The target is acyl carrier protein from Bacteroides.

Target sequence: MITNEEIMDVMRAVLKTDVDESTSQNNCEKWDSMNHLNLVIELEDTFEVEFEPNEISLMKSFSDIKNIIANKLQ

Starting binder sequence: SMTVKEIVVRFLQLLKHILFTGGKVEPSRVREIFEEFKEKAKGTPIEELIQFFLDNEEEMGEEDYDELIEKVKAQ

A model of the two together, with the target as the first chain:
Amino acid sequence: MITNEEIMDVMRAVLKTDVDESTSQNNCEKWDSMNHLNLVIELEDTFEVEFEPNEISLMKSFSDIKNIIANKLQ
Amino acid sequence: SMTVKEIVVRFLQLLKHILFTGGKVEPSRVREIFEEFKEKAKGTPIEELIQFFLDNEEEMGEEDYDELIEKVKAQ
């Protein structure tokens, strides 16, 4: 079972800033287009999943990442 | 965890998707990232393929991305 902290730790490592459950592209300046790609790759590597292009475009917040990962691991 | 080969392939695939579906990337950030990939790939055939990307990326079309991706996979 993947925890909220495991997801947020990946986000902290990639974005190089603090992250909480309210973090999104709108409130995190470090979450630019290139770090978004880095984040996708690091999440794929860490959780051993491969995201589809539509899922990648919908990853705009911690909540989105959590929901998308949960749906893929069903 | 992913090897440098797997990371380069995945990054090229994602970059291709963004560029050829109307998205934008910051060229200086792309170059910075691929310079880091090149250092990690130093002494391997992947290094030369990364250098090819760095030298040509502004002129690469979608088919060039596909060709480079396949070359990296083949290493």

All structures and outcomes here are computed predictions, and none has been tested by experiment.

Leu14, in the binder's first helix, rests against the target's Leu37 and Ile41. Does Leu14Phe improve complementarity at the interface?

No, predicted binding worsens, and the starting sequence remains the working design. The mutant cannot be placed on the target with confidence, so its contacts are unknown. The ring may be too bulky for the space that leucine fills.

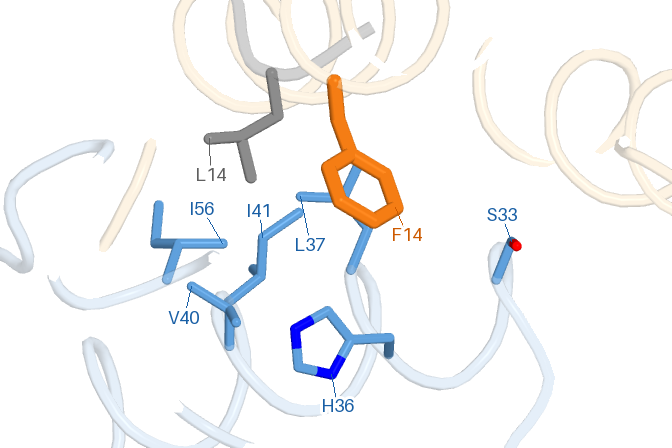
Leu14Phe, with the old side chain in gray, the new one in orange and target residues, including Leu37, Val40 and Ile41, in blue. In every panel, a dashed line is a polar contact in that particular model; the description keeps to bonds found in a majority of the models.

Val25 lies in a binder loop and contacts the target's Met34. Is Val25Leu an upgrade?

No, it is predicted to be more of a sidegrade, and valine stays. Leucine only grazes the target's Met34 and Leu37, so its extra carbon seems to add no useful packing.

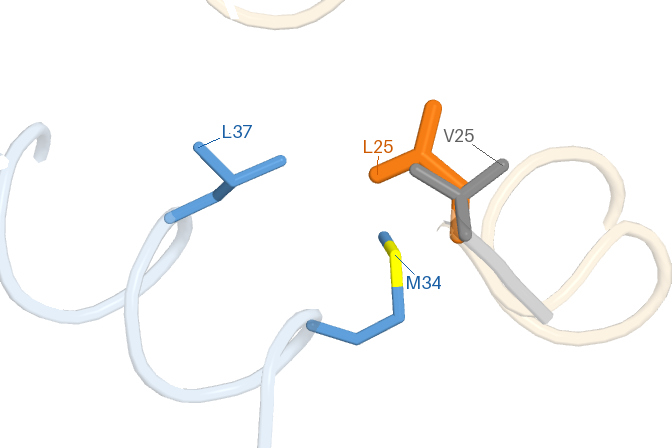
Val25Leu beside the target's Met34 and Leu37.

Phe37, in the binder's second helix, has no lasting contact with the target. Does Phe37Tyr reduce the binder's affinity?

No, predicted affinity increases, and Tyr37 joins the working design. The tyrosine makes no stable contact either, although elsewhere the binder's Met2 now meets the target's Glu44. The contacts do not clearly explain the gain.

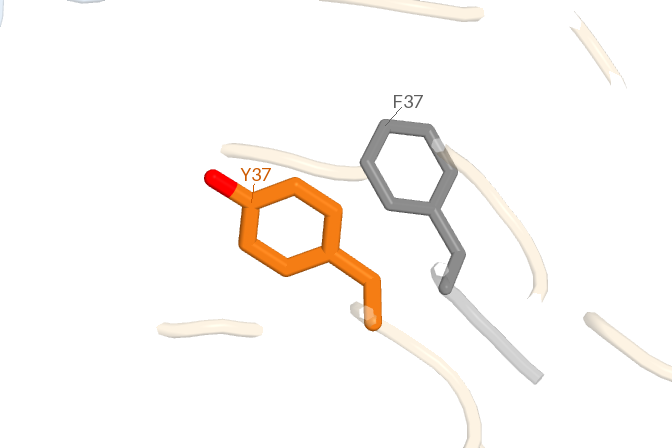
Phe37Tyr, with no target residue near enough to be drawn.

Ile7, in the binder's first helix, just brushes the target's Ile41. Is the Ile7Lys mutant worth synthesizing if the goal is tighter binding?

Yes, very likely: predicted binding is far better, and the replacement is kept. Lys7 lies against the target's Ile41 and Asp45 and forms salt bridges with Glu42 and Asp45, while the binder's Met2 also reaches Ile41. Lysine probably suits this spot because its hydrocarbon stem can cover a nonpolar surface while its positive tip meets the neighboring acids.

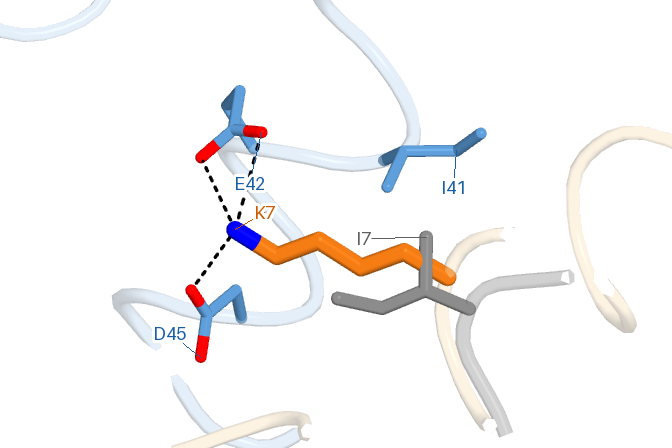
Ile7Lys with the target's Ile41, Glu42 and Asp45.

The binder's Lys7 now spans the target's Ile41, Glu42 and Asp45. Might the Lys7Asn mutant be expected to bind more poorly?

Yes, much poorer binding is expected, so lysine stays. No reliable bound arrangement emerges for this mutant. Asparagine is short and neutral, and presumably replaces neither the reach nor the charge of lysine.

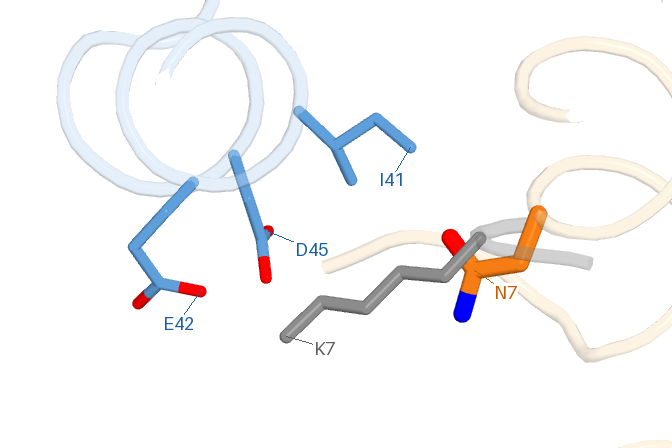
Lys7Asn near the target's Ile41, Glu42 and Asp45.

In the working design, Leu14 still sits on the target's Leu37 and Ile41. Does Leu14Ser make the two surfaces a better match?

No, modelled binding worsens greatly, and leucine is retained. Serine keeps the contact with Leu37 but loses Ile41. The binder's Arg10 gives up its packing against the target's Glu50 and its hydrogen bond to the Phe51 backbone, and binder Met2 leaves target Glu44. New contacts, from binder Phe11 and Tyr37 to target Asn38 and from binder Glu36 to target Lys16, do not compensate. Taken with the phenylalanine result, this suggests that position 14 needs a medium-sized nonpolar side chain.

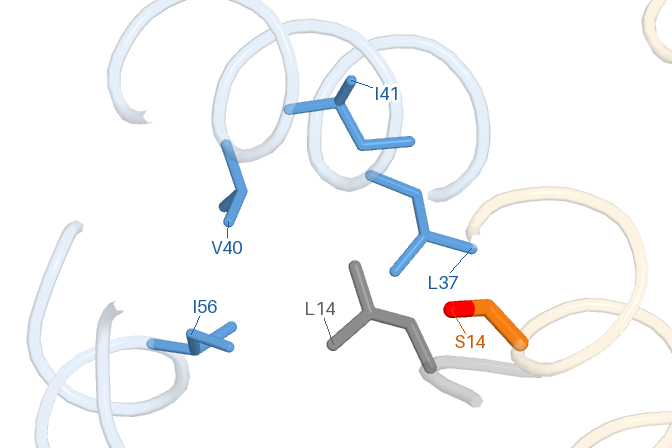
Leu14Ser among the target's Leu37, Val40, Ile41 and Ile56.

Arg29, in the binder's second helix, forms a salt bridge with the target's Asp32, leans on Met34 and hydrogen-bonds to Asn35. Is Arg29Met an upgrade?

No, it is a predicted downgrade, so arginine stays. Methionine touches Asp32 and Met34 but makes neither the salt bridge nor the hydrogen bond. Packing alone apparently cannot stand in for those polar interactions.

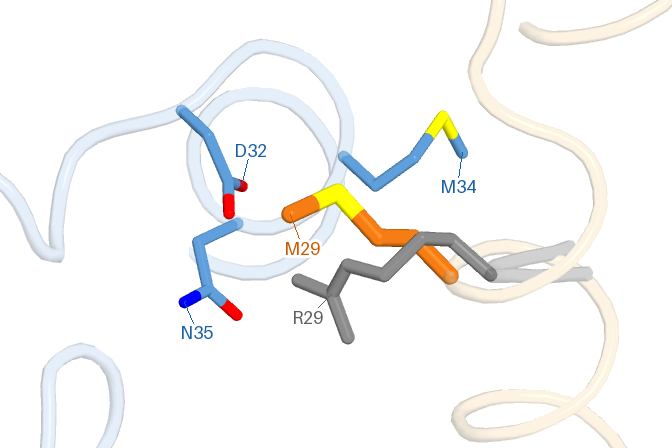
Arg29Met with the target's Asp32, Met34 and Asn35.

The binder's Lys7 covers the target's Ile41 and pairs with Glu42 and Asp45. Does Lys7Leu reduce affinity?

Yes, computed affinity falls sharply, and the replacement is dropped. Leucine forms no salt bridges and only skims Ile41. The binder's Met2 and Arg10 also lose their hold on Ile41, and its Ile33 parts from the target's Met34. The charged pairing may therefore help to seat the rest of the interface.

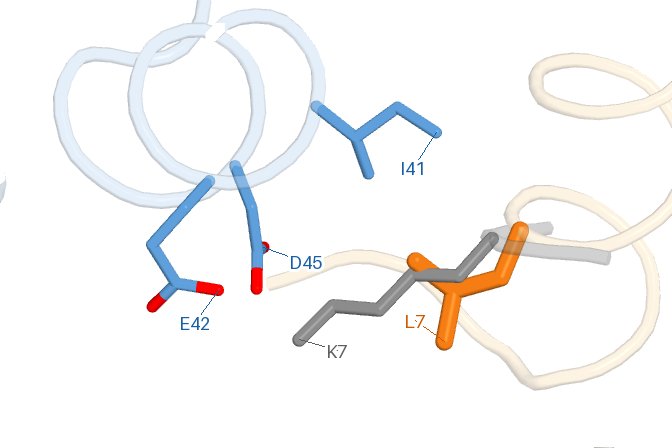
Lys7Leu alongside the target's Ile41, Glu42 and Asp45.

Phe11, in the binder's first helix, currently lies against the target's Leu37 and Ile41. Is the Phe11Leu mutant worth making for tighter binding?

Yes, probably, since it is predicted to bind better. Leu11 enters the working design. It touches the same two target residues, and the binder's Tyr37 gains a hydrogen bond to the target's Asn38. The smaller side chain may let the neighboring helix settle more favorably on the target.

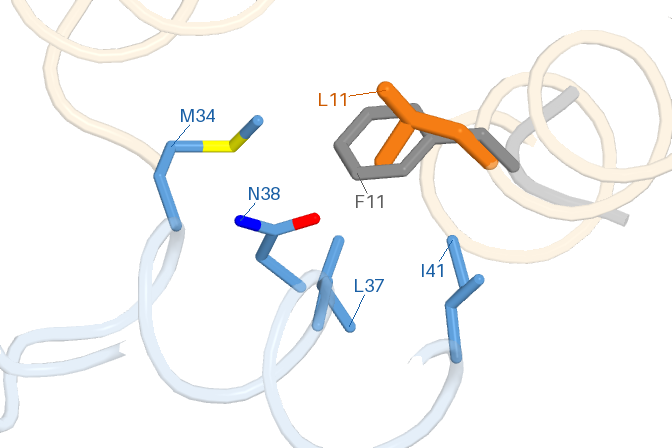
Phe11Leu with the target's Met34, Leu37, Asn38 and Ile41.

Ile18, farther along the binder's first helix, contacts the target's Leu37. Might the Ile18His mutant be expected to bind less well?

No, it is expected to bind better, and His18 is carried forward. Histidine itself makes only glancing contact with the target's Ser33 and Leu37. The gains appear elsewhere: binder Leu14 reaches target Val40, binder Leu15 meets target Leu37, and binder Lys24 makes a backbone hydrogen bond with target Ser33. The benefit may come from a small shift in how the binder sits.

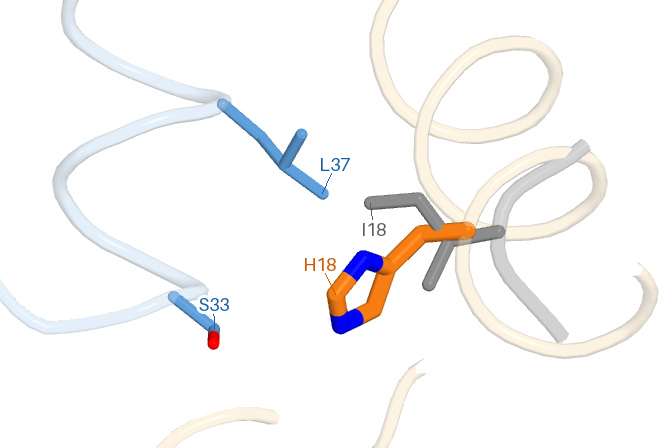
Ile18His next to the target's Ser33 and Leu37.

The binder's Lys7 retains its packing against the target's Ile41 and Asp45 and its salt bridges to Glu42 and Asp45. Does Lys7Trp improve the fit at the interface?

No, predicted binding worsens, and lysine stays. Tryptophan lies against Ile41 and Glu42 but cannot pair with the acids by charge. Also lost are the salt bridge from binder Glu36 to target Lys16 and the hydrogen bond from binder Tyr37 to target Asn38. A broad ring seems an incomplete substitute for a positive charge.

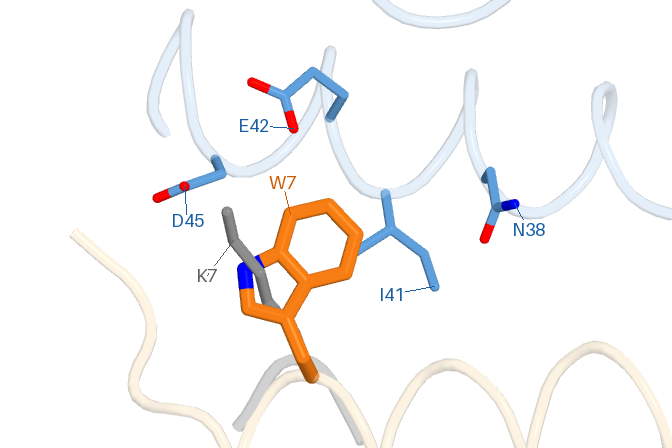
Lys7Trp with the target's Asn38, Ile41, Glu42 and Asp45.

Ile33, in the binder's second helix, rests on the target's Met34. Is Ile33Thr an upgrade?

No, the prediction is a sidegrade, and isoleucine remains. Threonine keeps the Met34 contact and hydrogen-bonds to the target's Asn38, but the binder's Tyr37 loses its own bond to that residue. Likewise, Met34 gains the binder's Leu11 as a partner and loses its Val25. These exchanges plausibly cancel out.

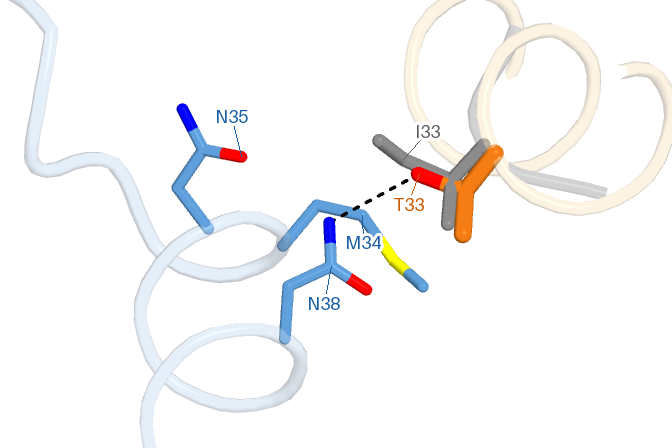
Ile33Thr beside the target's Met34, Asn35 and Asn38.

Does Ile33Phe, which puts a ring where the same binder isoleucine meets the target's Met34, reduce affinity?

No, predicted affinity holds steady, and the working design is unchanged. Phenylalanine spreads across the target's Met34, Asn35 and Asn38. That wider contact may be offset by the loss of two polar links, from binder Glu36 to target Lys16 and from binder Tyr37 to target Asn38.

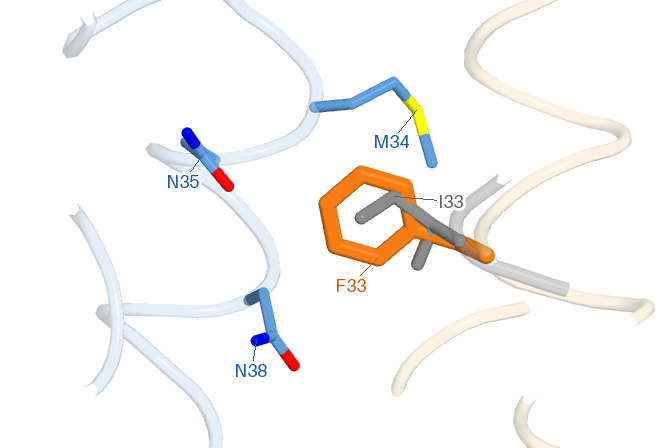
Ile33Phe with the target's Met34, Asn35 and Asn38.

Pro45, in the binder's third helix, makes no consistent contact with the target. Is the Pro45Gly mutant worth synthesizing for tighter binding?

Probably not, as modelled binding looks unchanged, and proline stays. Glycine does not engage the target either, which is likely why the replacement matters so little.

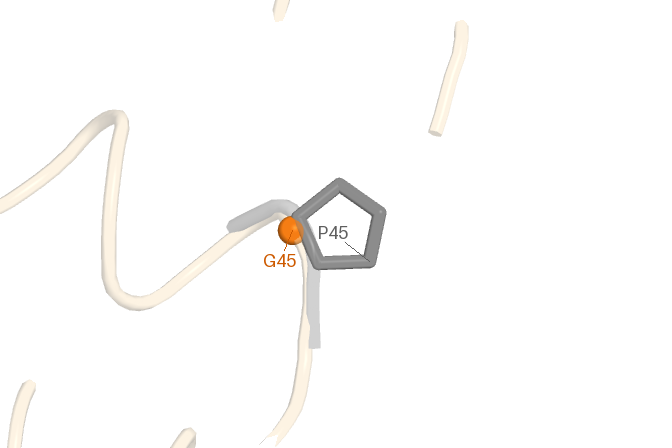
Pro45Gly, with no target residue close enough to show.

With Leu11 and His18 now in the binder, its Lys7 still engages the target's Ile41, Glu42 and Asp45. Might Lys7Leu be expected to weaken binding in this setting?

Yes, far poorer binding is again expected, and lysine is kept. Leucine makes only faint contact with Ile41 and Asp45. This time no contacts are lost elsewhere, which points to lysine's own salt bridges and packing as the likely difference.

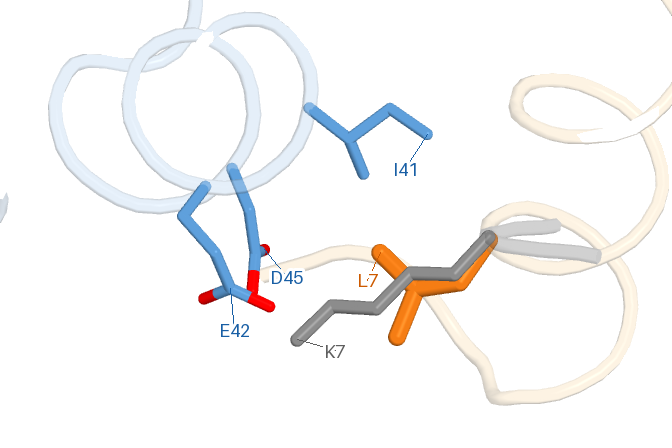
Lys7Leu near the target's Ile41, Glu42 and Asp45.

Ser1, at the binder's amino terminus, lightly touches the target's Asp45. Does Ser1Gly improve complementarity?

No, predicted binding is about the same, and serine stays. Glycine grazes Asp45 too, suggesting that the serine side chain contributes little.

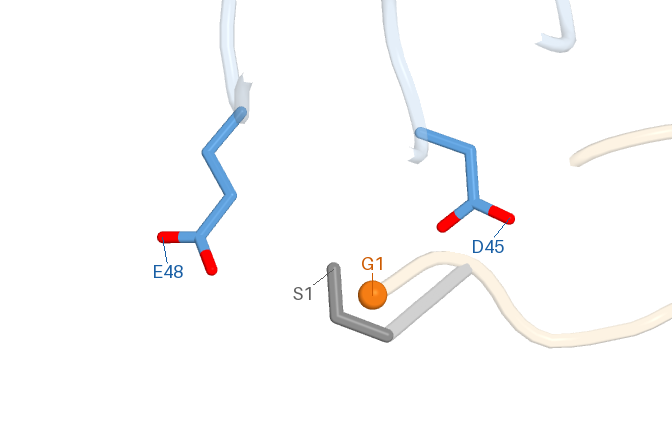
Ser1Gly with the target's Asp45 and Glu48.

Met2, in the binder's opening loop, lies against the target's Ile41, Glu44 and Asp45 and makes a backbone hydrogen bond with Asp45. Is Met2Leu an upgrade?

No, it is computed to be a sidegrade, and methionine is retained. Leucine keeps both the hydrogen bond and the packing at Asp45 but loses Ile41 and Glu44, so methionine's longer reach seems to count for little.

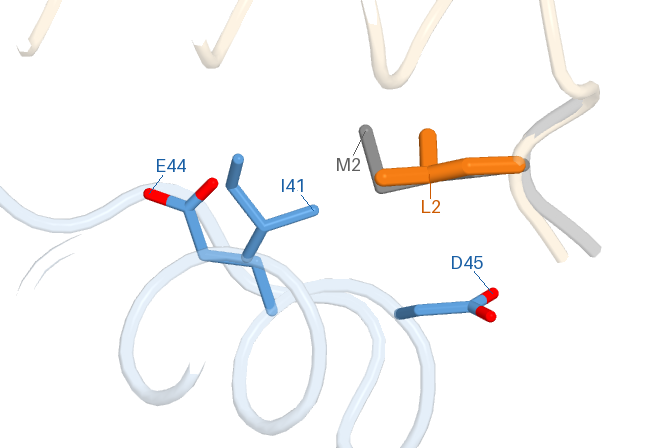
Met2Leu beside the target's Ile41, Glu44 and Asp45.

The best design of the series carries Ile7Lys, Phe11Leu, Ile18His and Phe37Tyr. It is predicted to bind far better than the starting binder, and its interface is modelled with confidence.

Final binder sequence: SMTVKEKVVRLLQLLKHHLFTGGKVEPSRVREIFEEYKEKAKGTPIEELIQFFLDNEEEMGEEDYDELIEKVKAQ

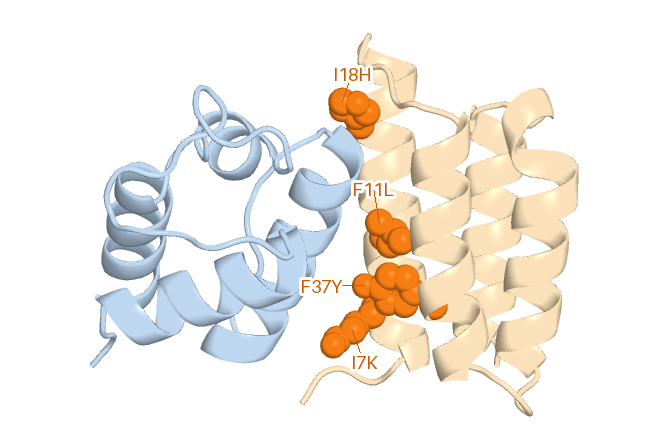
The whole final complex, with the target in pale blue, the binder in pale orange and the side chains that differ from the start as orange spheres.

The predictions favor a binder that covers the target's nonpolar Met34, Leu37, Val40 and Ile41 and places positive charges against the acids around them. Lysine is strongly preferred at binder position 7, where it pairs with the target's Glu42 and Asp45. Arginine is favored over methionine at position 29, facing the target's Asp32 and Asn35. The binder's Arg10 pairs with target Glu44 and its Glu36 with target Lys16, though neither is tested by replacement.

On the nonpolar patch, the predictions favor moderate size, with leucine ahead of phenylalanine at binder positions 11 and 14. The binder's Leu15 adds cover on target Leu37, while its Val25, Val30 and Ile33 gather around target Met34. Histidine at position 18 and tyrosine at position 37 are also favored, possibly in part through their effect on other contacts. Binder positions 1, 2, 25, 33 and 45 tolerate the replacements tried without gaining from them. The changes to avoid, on these predictions, are removing the positive charge at position 7 or 29 and putting either a small polar side chain or a bulky ring at position 14.